# Substitutions in a minibinder against a DUF695 domain-containing protein

The target was a DUF695 domain-containing protein from *Lactobacillus*, and the binder was a minibinder.

Target sequence: MIILKIIPPNYFIVIGVGGYNSIADNNSYFDNYYLPKYVEKITLISMLLMSWYSVEIAFHADDKESELYKYSDKEFTAEDVDILIKLISGSMHHKGYIHFLFKDDEGEEFLMYIYGDSTIGFCNMTEKTKKYVEAQVNKQGLSLWLDESE

Starting binder sequence, the first template: NVVRDIVDYLDEEELEIFKEYVKALRDGDEKKIEELEKKMAKEDKRLYLLLKAVKNHFGPRAYDLLN

Modelled complex:
């Protein structure tokens, strides 16, 4: 999968309105009480997007001792559901990162990535795509936030 | 709700499979769950993904969300 590295992400999923919230700053509380629910929400959003868009998925892990290392630098499709559930969870637990290259019916591509610090970002969404993604995110009680700093 | 959004876009055959699946989730009928998953993985990959999403997120409660 060719990653759009030169196009920085400009939309992010956030727990609160208007950016990062204080729950994410408390590692012990976040890890023990909120993160499992957050992983469930992100997993659902990811699976719904994979059902609506065609997708190519790549995963990377640096830690050779991780059970997920065997999936590093391999490509996946939406049909690898049980593996992808593990990879999404792993990416949200600092075990790697995952990229979803989505394509709509008109051939317009956008990227979703999940990095280990629970950062979920999007690149290159059209207005139409942004509306769909935002609706799915909002249904989970989350928000889609535009980073205008760049 | 997500379950209702899913069923609104299914055709009649897909909807019957979806209903059978969520009933199997409620009943804990693992044999039926695996049967439907294997069939859809081969025959209707989009429905397969939606079934797995519903199982993973809602489990047995998916039946109540539909009805």
């Amino acid at each position: 999968m060719i990653i759009l590295k030169i196009i920085p992400p400009n939309y992010f999923i956030v727990i609160g309105v208007g950016g990062y919230n204080s729950i994410a700053d408390n590692n012990s509380y976040f890890d023990n009480y909120y993160l499992p629910k957050y992983v469930e929400k992100i997993t659902l959003i990811s699976m719904l997007l994979m059902s609506w868009y065609s997708v190519e998925i790549a995963f990377h892990a640096d830690d050779k001792e991780s059970e997920l290392y065997k999936y590093s630098d391999k490509e996946f499709t939406a049909e690898d559901v049980d593996i992808l559930i593990k990879l999404i969870s792993g990416s949200m637990h600092h075990k790697g990162y995952i990229h979803f290259l989505f394509k709509d019916d008109e051939g317009e591509e956008f990227l979703m990535y999940i990095y280990g610090d629970s950062t979920i970002g999007f690149c290159n969404m059209t207005e139409k795509t942004k509306k769909y993604v935002e609706a799915q995110v909002n249904k989970q009680g989350l928000s889609l936030w535009l980073d205008e700093s760049e | 709700n997500v379950v209702r959004d899913i069923v609104d876009y299914l055709d009649e055959e897909e909807l019957e499979i979806f209903k059978e699946y969520v009933k199997a989730l409620r009943d804990g009928d693992e044999k039926k769950i695996e049967e439907l998953e294997k069939k859809m993985a081969k025959e209707d990959k989009r429905l397969y993904l939606l079934l797995k999403a519903v199982k993973n997120h809602f489990g047995p409660r998916a039946y109540d969300l539909l009805n």

The structures and outcomes described here were computed, not measured; they are likely predictions from a structural model and remain unverified.

## R46E

R46 sat on helix 4 of the binder and rested against S51 of the target. The substitution replaced its long, positively charged side chain with a shorter, negatively charged one. Binding of the R46E mutant was predicted to be far worse than that of the template, so the starting design was kept. The model could not place this mutant with confidence, leaving no contacts to read. A likely reason is that a negative charge suited this position poorly.

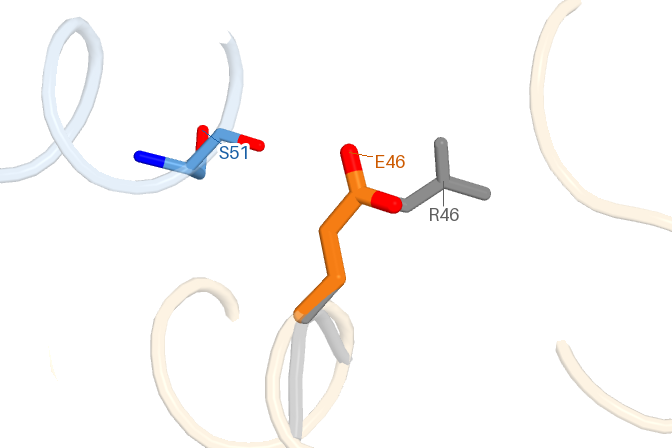
R46E on the binder (old side chain gray, new one orange), laid onto the earlier design's pose, with target residue S51 in blue. Only one of the repeated predictions is pictured each time, with dashes for its possible hydrogen bonds; a bond that most other predictions lack is treated as absent in the text.

## D5Y + K45R

D5, on helix 1, only grazed K139 of the target, while K45, on helix 4, had no steady partner there. The first substitution exchanged a small acid for a large aromatic; the second kept the positive charge. The D5Y + K45R mutant looked, in the model, like a far worse binder than the template, which stayed unchanged. Its placement was too uncertain for contacts to be assigned. Losing the acid near a target lysine may have contributed, but the two changes were not separated.

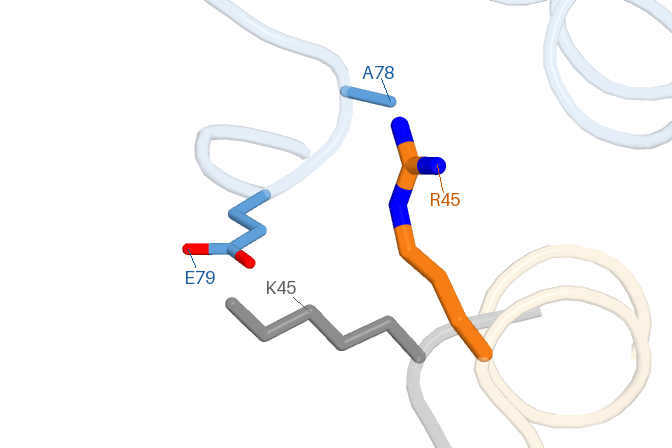
K45R on the binder, with target residues A78 and E79.

## L50S + N56L + H57K

All three positions lay on helix 4. L50 made slight contact with target L48, N56 lay against I85, and H57 lay against E40. The mutant carried a small polar residue at 50, a greasy one at 56 and a charged one at 57. Carrying these substitutions, the binder was expected to attach to the target far less firmly, and the template was retained. No reliable arrangement at the interface emerged. Serine offers less hydrophobic surface than leucine, which may have hurt near L48, though the share of each change is unknown.

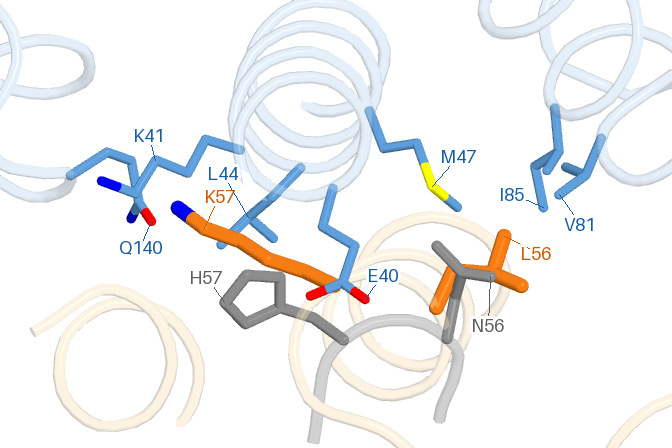
N56L and H57K on the binder, laid onto the earlier design's pose, with target residues E40, K41, L44, M47, V81, I85 and Q140.

## A53G

A53, on helix 4, came only lightly into contact with M47 of the target. Glycine removed its single methyl group. Binding after A53G was predicted to be far worse than that of the template, and alanine was kept. The mutant's position on the target could not be resolved. So slight a contact hardly accounts for so large a loss; glycine's greater flexibility, which tends to weaken helices, is a possible cause.

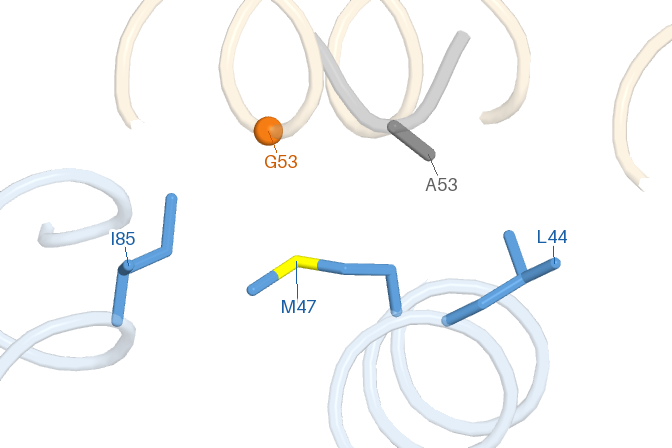
A53G on the binder, with target residues L44, M47 and I85.

## H57K

Here the lysine at position 57 was tried alone. H57 again lay against target E40 before the change. The H57K mutant looked, by prediction, like a far worse binder than the template, so histidine stayed. The model gave no dependable view of what K57 touched. A positive charge beside an acidic residue would ordinarily seem favorable, so the known contacts do not explain this result.

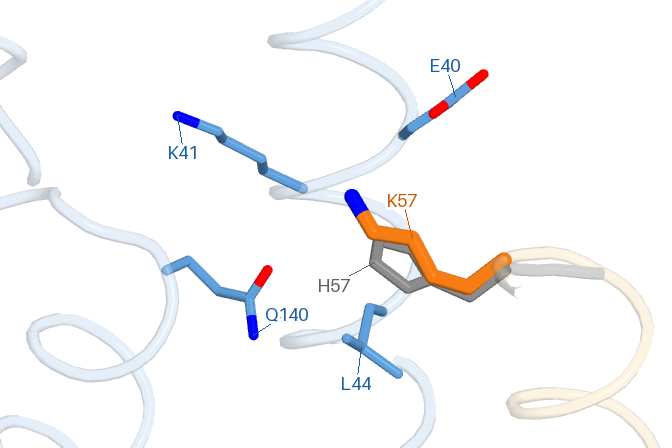
H57K on the binder, with target residues E40, K41, L44 and Q140.

## L49P

L49, on helix 4, nestled against M50, S51 and V81 of the target. Proline kept some hydrophobic character but brought a rigid ring into the backbone. Carrying L49P, the binder was expected to attach to the target far less firmly, and the template did not change. The interface was no longer modelled with confidence. Proline commonly disrupts helices, so damage to helix 4 is the likeliest reason.

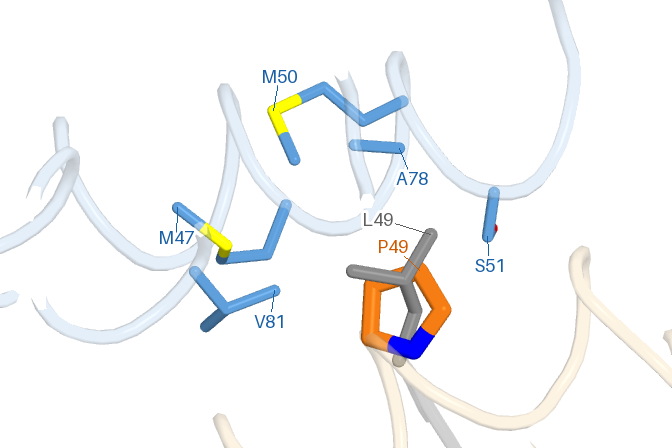
L49P on the binder, with target residues M47, M50, S51, A78 and V81.

## D5F + L50V

D5 on helix 1 slightly touched target K139, and L50 on helix 4 slightly touched L48. Phenylalanine replaced an acid with a bulky, uncharged aromatic, while valine shortened a hydrophobic side chain. Binding of the D5F + L50V mutant was predicted to be far worse than that of the template, which was carried forward intact. Neither new side chain could be assigned trustworthy contacts. As an inference, an uncharged aromatic was a poor substitute for the acid near K139, but L50V may have shared in the loss.

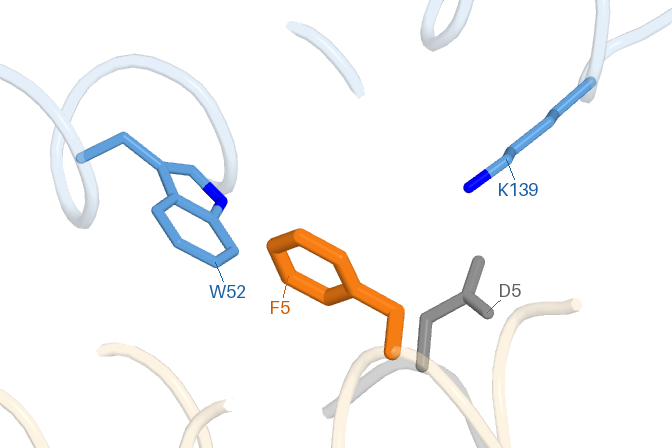
D5F on the binder, laid onto the earlier design's pose, with target residues W52 and K139.

## Y9F + K52F

Y9, on helix 1, had no lasting contact with the target. K52, on helix 4, lay against V81 and formed a salt bridge with D82. The substitutions removed the tyrosine's hydroxyl group and exchanged the lysine for an aromatic. The Y9F + K52F mutant looked, in the computed comparison, like a far worse binder than the template, and both original residues remained. The pose was left unsettled. Loss of the charge that paired with D82 is a plausible reason, although Y9F was not tested apart from it.

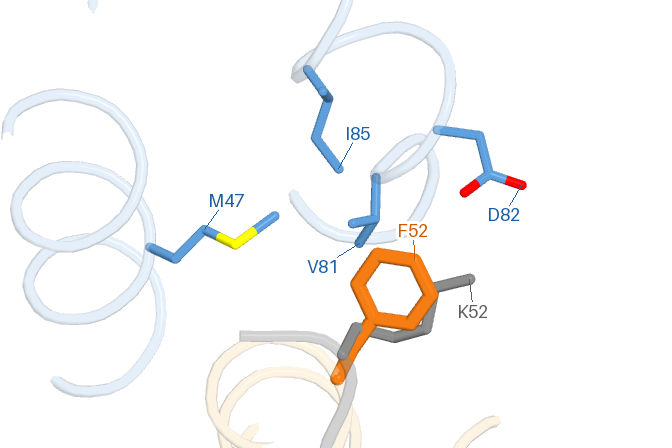
K52F on the binder, with target residues M47, V81, D82 and I85.

## R46M + L50V

R46 rested against target S51, and L50 lightly met L48. Methionine took away the positive charge at 46 while keeping a long side chain; valine trimmed the hydrophobic one at 50. Carrying both, the binder was expected to attach to the target less firmly, and the template stood. The model did not yield a pose clear enough to interpret. The smaller side chain at 50 may have filled its space less well, but the pair does not show which substitution mattered.

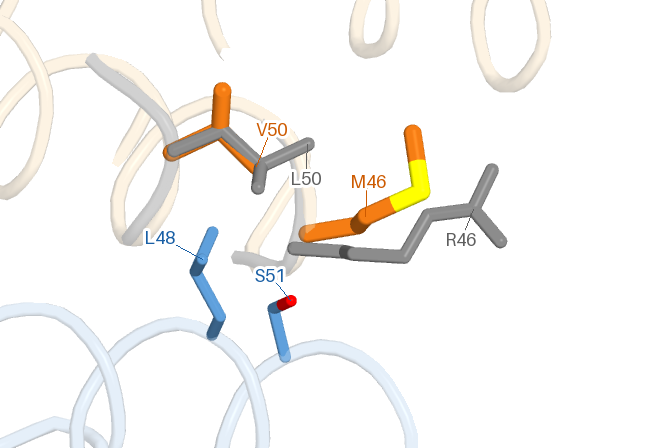
R46M and L50V on the binder, laid onto the earlier design's pose, with target residues L48 and S51.

## R46Q + L49A + K52P

These three helix 4 residues covered neighboring parts of the target: R46 met S51; L49 met M50, S51 and V81; and K52 met V81 and paired with D82. The mutant had a neutral polar residue at 46, a much smaller one at 49 and a proline at 52. Its binding was predicted to be far worse than that of the template, which was kept. No contacts could be read with confidence. Proline within the helix, together with the lost lysine charge, offers a likely explanation, but not an isolated one.

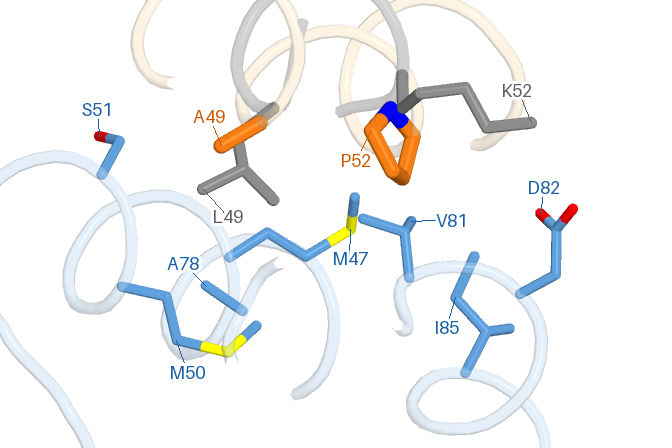
L49A and K52P on the binder, laid onto the earlier design's pose, with target residues M47, M50, S51, A78, V81, D82 and I85.

## N56K

N56, on helix 4, lay against I85 of the target. Lysine made the side chain longer and positively charged. The N56K mutant looked, according to the model, like a far worse binder than the template, so asparagine was retained. Where K56 would settle remained unclear. A charged group was probably a poor neighbor for the hydrophobic I85.

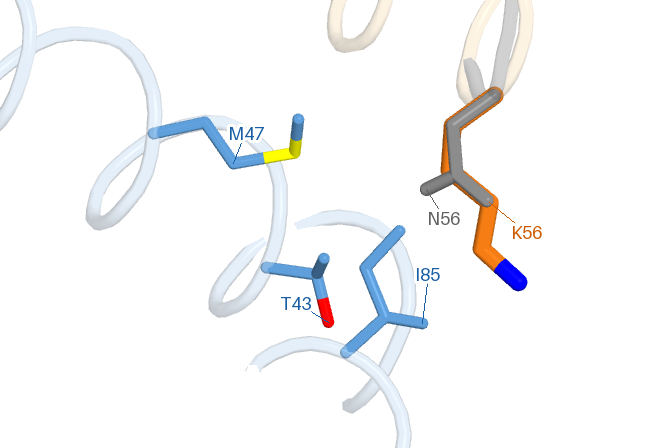
N56K on the binder, laid onto the earlier design's pose, with target residues T43, M47 and I85.

## Y9V + K52E

Y9 on helix 1 still lacked a steady target contact, whereas K52 on helix 4 touched V81 and held its salt bridge with D82. Valine removed the aromatic ring at 9, and glutamate reversed the charge at 52. Carrying Y9V + K52E, the binder was expected to attach to the target far less firmly, and the template persisted. The model reached no firm placement. Glutamate would bring like charge towards D82, a probable source of trouble, though Y9V could also have contributed.

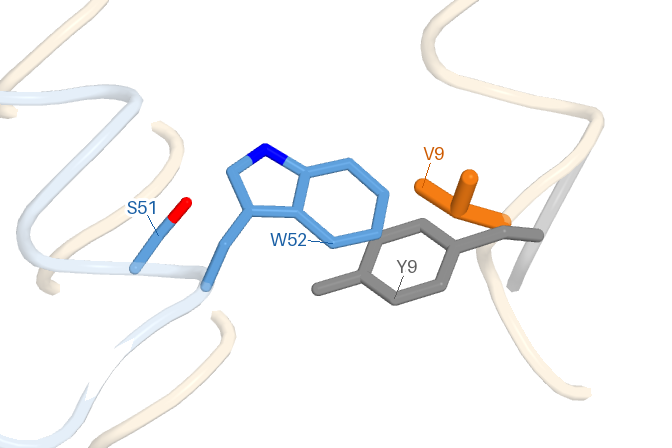
Y9V on the binder, laid onto the earlier design's pose, with target residues S51 and W52.

## R46S + N56V

R46 touched target S51 and N56 touched I85, both from helix 4. Serine greatly shortened the first side chain, and valine made the second hydrophobic. Binding after R46S + N56V was predicted to be far worse than that of the template, which remained in use. The interface again escaped confident modelling. Serine's small size may have left S51 poorly covered; valine should in principle suit I85, so the contacts give no full account.

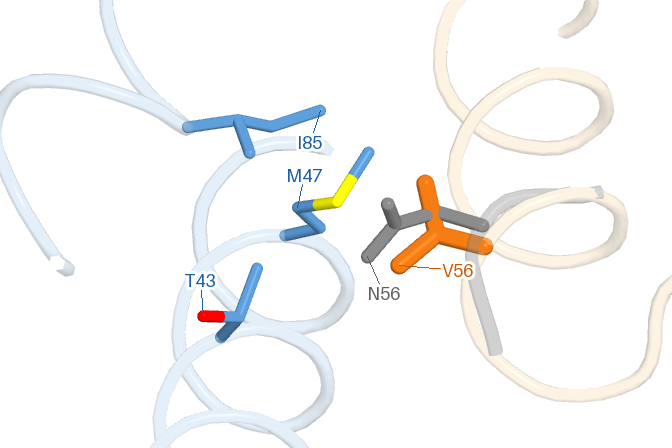
N56V on the binder, laid onto the earlier design's pose, with target residues T43, M47 and I85.

## V2T + A53F

V2, on helix 1, only brushed Q140 of the target, and A53, on helix 4, made a similarly slight contact with M47. Threonine introduced a hydroxyl group at 2, while phenylalanine put a large aromatic in place of a methyl group at 53. The V2T + A53F mutant looked, by prediction, like a far better binder than the template, and it became the new template. T2 now formed a hydrogen bond to E40 and lay against E40 and L44; F53 covered E40, T43 and L44. The added aromatic surface probably helped, but the two contributions were not separated.

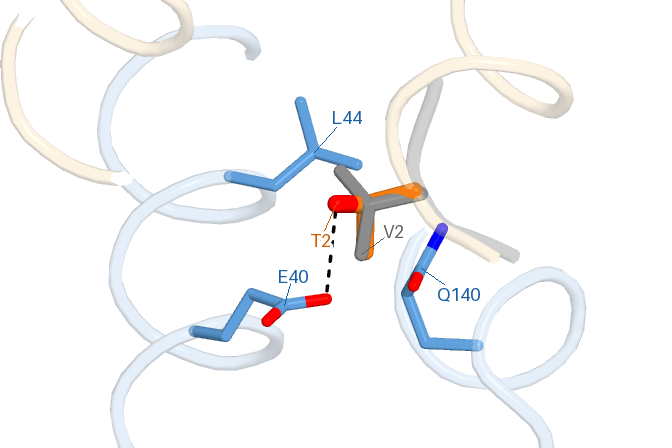
V2T on the binder, with the old binder laid onto the new pose and target residues E40, L44 and Q140.

## D5N + F58L

In the new template, D5 on helix 1 formed a hydrogen bond to target Q140, and F58 on helix 4 lay against E40. Asparagine neutralized the acid, and leucine replaced an aromatic ring with a smaller hydrophobic group. Carrying D5N + F58L, the binder was expected to attach to the target less firmly, so the template was not altered. N5 kept the hydrogen bond to Q140, but L58 made only marginal contact with E40. Elsewhere, T2 lost its contact with L44 while K45 gained one with S51. The reduced coverage by residue 58 is a plausible reason.

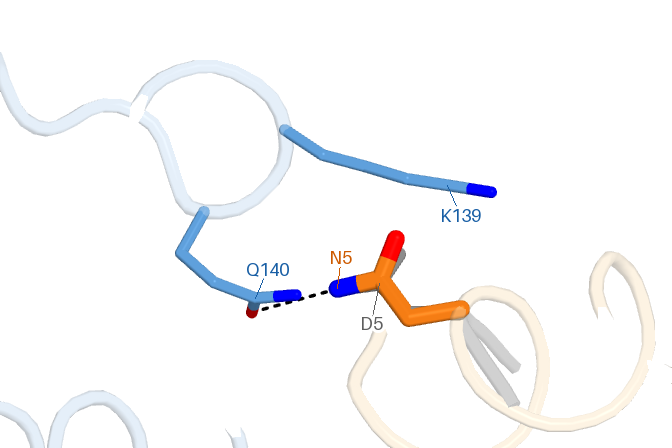
D5N on the binder, with target residues K139 and Q140.

## T2V + K23E + N56H

T2 on helix 1 was hydrogen-bonded to target E40 and lay against E40 and L44. K23, on helix 2, had no steady target contact. N56 on helix 4 formed a hydrogen bond to D82 and touched I85. The substitutions restored valine at 2, reversed the charge at 23 and placed an aromatic, polar ring at 56. Binding of this mutant was predicted to be better than that of the template, and all three changes were carried forward. V2 gave up the hydrogen bond but touched K41 as well as E40 and L44; E23 remained without a steady contact; H56 kept its hydrogen bond and also lay against D82. The broader contacts at 2 and 56 may have helped, but no single change can be credited.

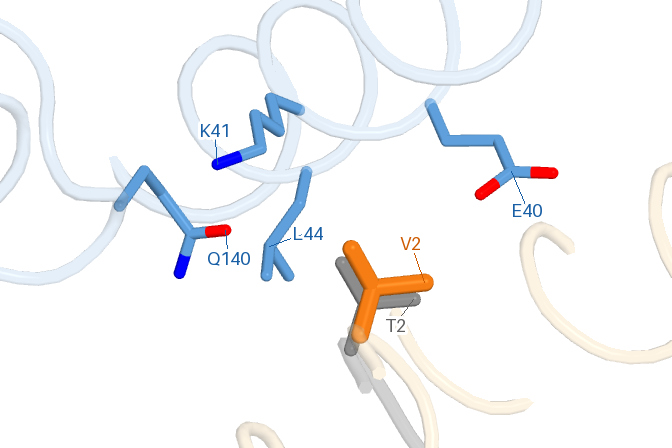
T2V on the binder, with target residues E40, K41, L44 and Q140.

## F53K

F53, on helix 4, covered E40, T43 and L44 of the target. Lysine replaced its aromatic ring with a flexible, charged chain. The F53K mutant looked, in the model, like a far worse binder than the template, and phenylalanine was kept. No dependable pose was obtained. Loss of the hydrophobic ring beside L44 probably outweighed any attraction between lysine and E40.

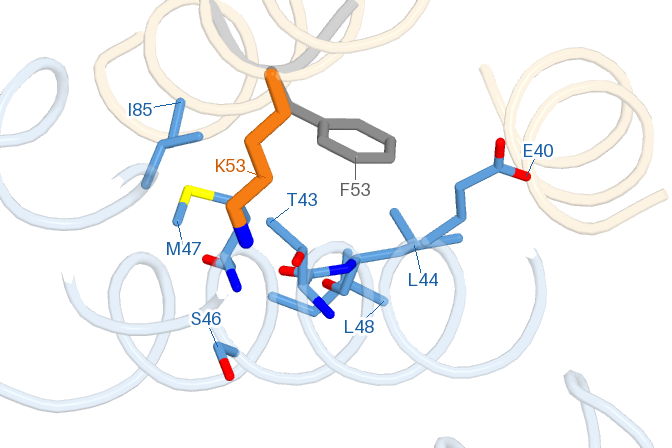
F53K on the binder, laid onto the earlier design's pose, with target residues E40, T43, L44, S46, M47, L48 and I85.

## R46M

R46 on helix 4 still rested against target S51. Methionine, previously seen alongside L50V, was now introduced alone into the newer template. Carrying R46M, the binder was expected to attach to the target more firmly, and the mutant became the template. M46 touched S51 just as arginine had, so the contacts do not explain the gain. An uncharged, fairly long side chain may simply have suited this place better.

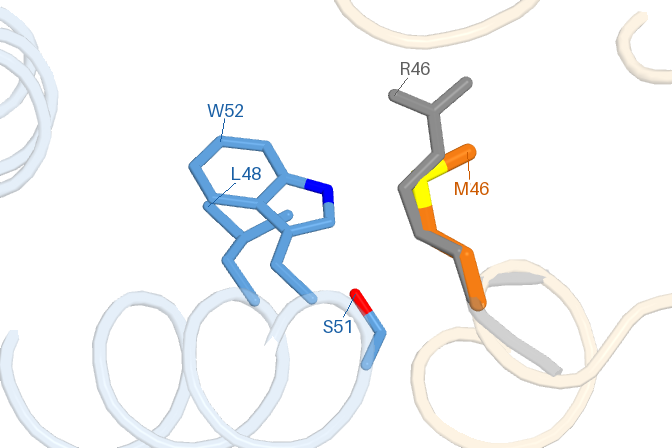
R46M on the binder, with target residues L48, S51 and W52.

## L50Q + F53R + F58V

All three residues belonged to helix 4. L50 lay against target L48; F53 covered E40, T43, L44 and M47; and F58 touched E40. The mutant exchanged these hydrophobic side chains for a polar one, a charged one and a smaller hydrophobic one. Its binding was predicted to be far worse than that of the template, which therefore stood. The model could not define the altered interface. Loss of hydrophobic and aromatic surface is the likely common cause, with the individual shares unresolved.

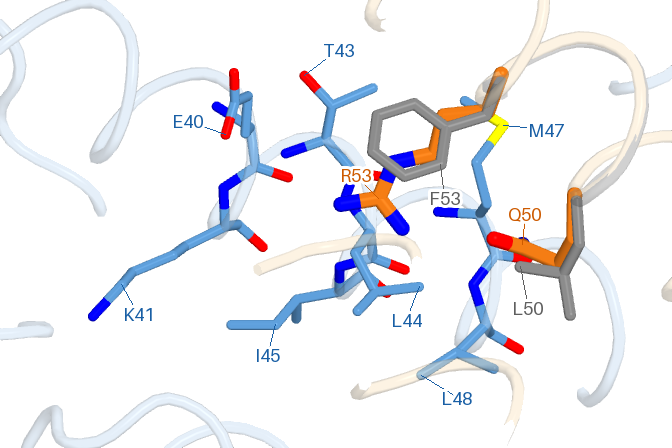
L50Q and F53R on the binder, laid onto the earlier design's pose, with target residues E40, K41, T43, L44, I45, M47 and L48.

## The best design

The R46M mutant was the overall best and was predicted to bind far better than the starting design. It differed from that design by K23E, R46M, A53F and N56H; position 2 had returned to valine.

Final binder sequence: NVVRDIVDYLDEEELEIFKEYVEALRDGDEKKIEELEKKMAKEDKMLYLLLKFVKHHFGPRAYDLLN

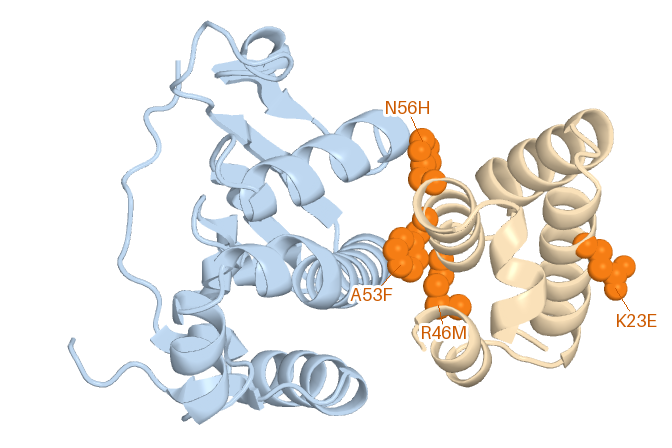
The whole final complex, with the target in pale blue, the binder in pale orange and the side chains that differ from the start as orange spheres.

## What this target wants from a binder

The predictions favored a helix 4 that presented a largely hydrophobic face with polar and charged residues at selected points. Position 53 gave the clearest lesson. Phenylalanine covered target residues E40, T43, L44 and M47 and arrived with a large predicted gain, although V2T accompanied it. Glycine in place of the original alanine, and lysine in place of phenylalanine, each failed alone. A large aromatic is therefore favored there.

Leucine at 49 met M47, M50, S51 and V81, and proline should be avoided at that position. Leucine at 50 met L48; every replacement tried fared worse, but always in company. Phenylalanine at 58 likewise seems worth keeping for its contact with E40, with the same reservation.

Position 52 favored lysine, which lay against V81 and paired with D82. Phenylalanine, proline and glutamate all accompanied large predicted losses, though never alone. At 56, histidine combined a hydrogen bond to D82 with contact to I85; lysine was clearly disfavored, while the advantage of histidine over asparagine was not isolated. At 46, methionine was favored in the later template and glutamate disfavored in the first. Histidine at 57 should not be exchanged for lysine, even though the contacts do not say why.

Helix 1 appeared to play a supporting part. Valine at 2 touched E40, K41 and L44, and threonine also proved workable. At 5, the acid bonded to Q140; large aromatics there coincided with heavy predicted losses, while asparagine kept the bond in a mutant that was still worse. Tyrosine at 9 came to touch L48 and K139 and to bond with Q136 in the best design, so keeping it is prudent, although its replacements were never tested alone.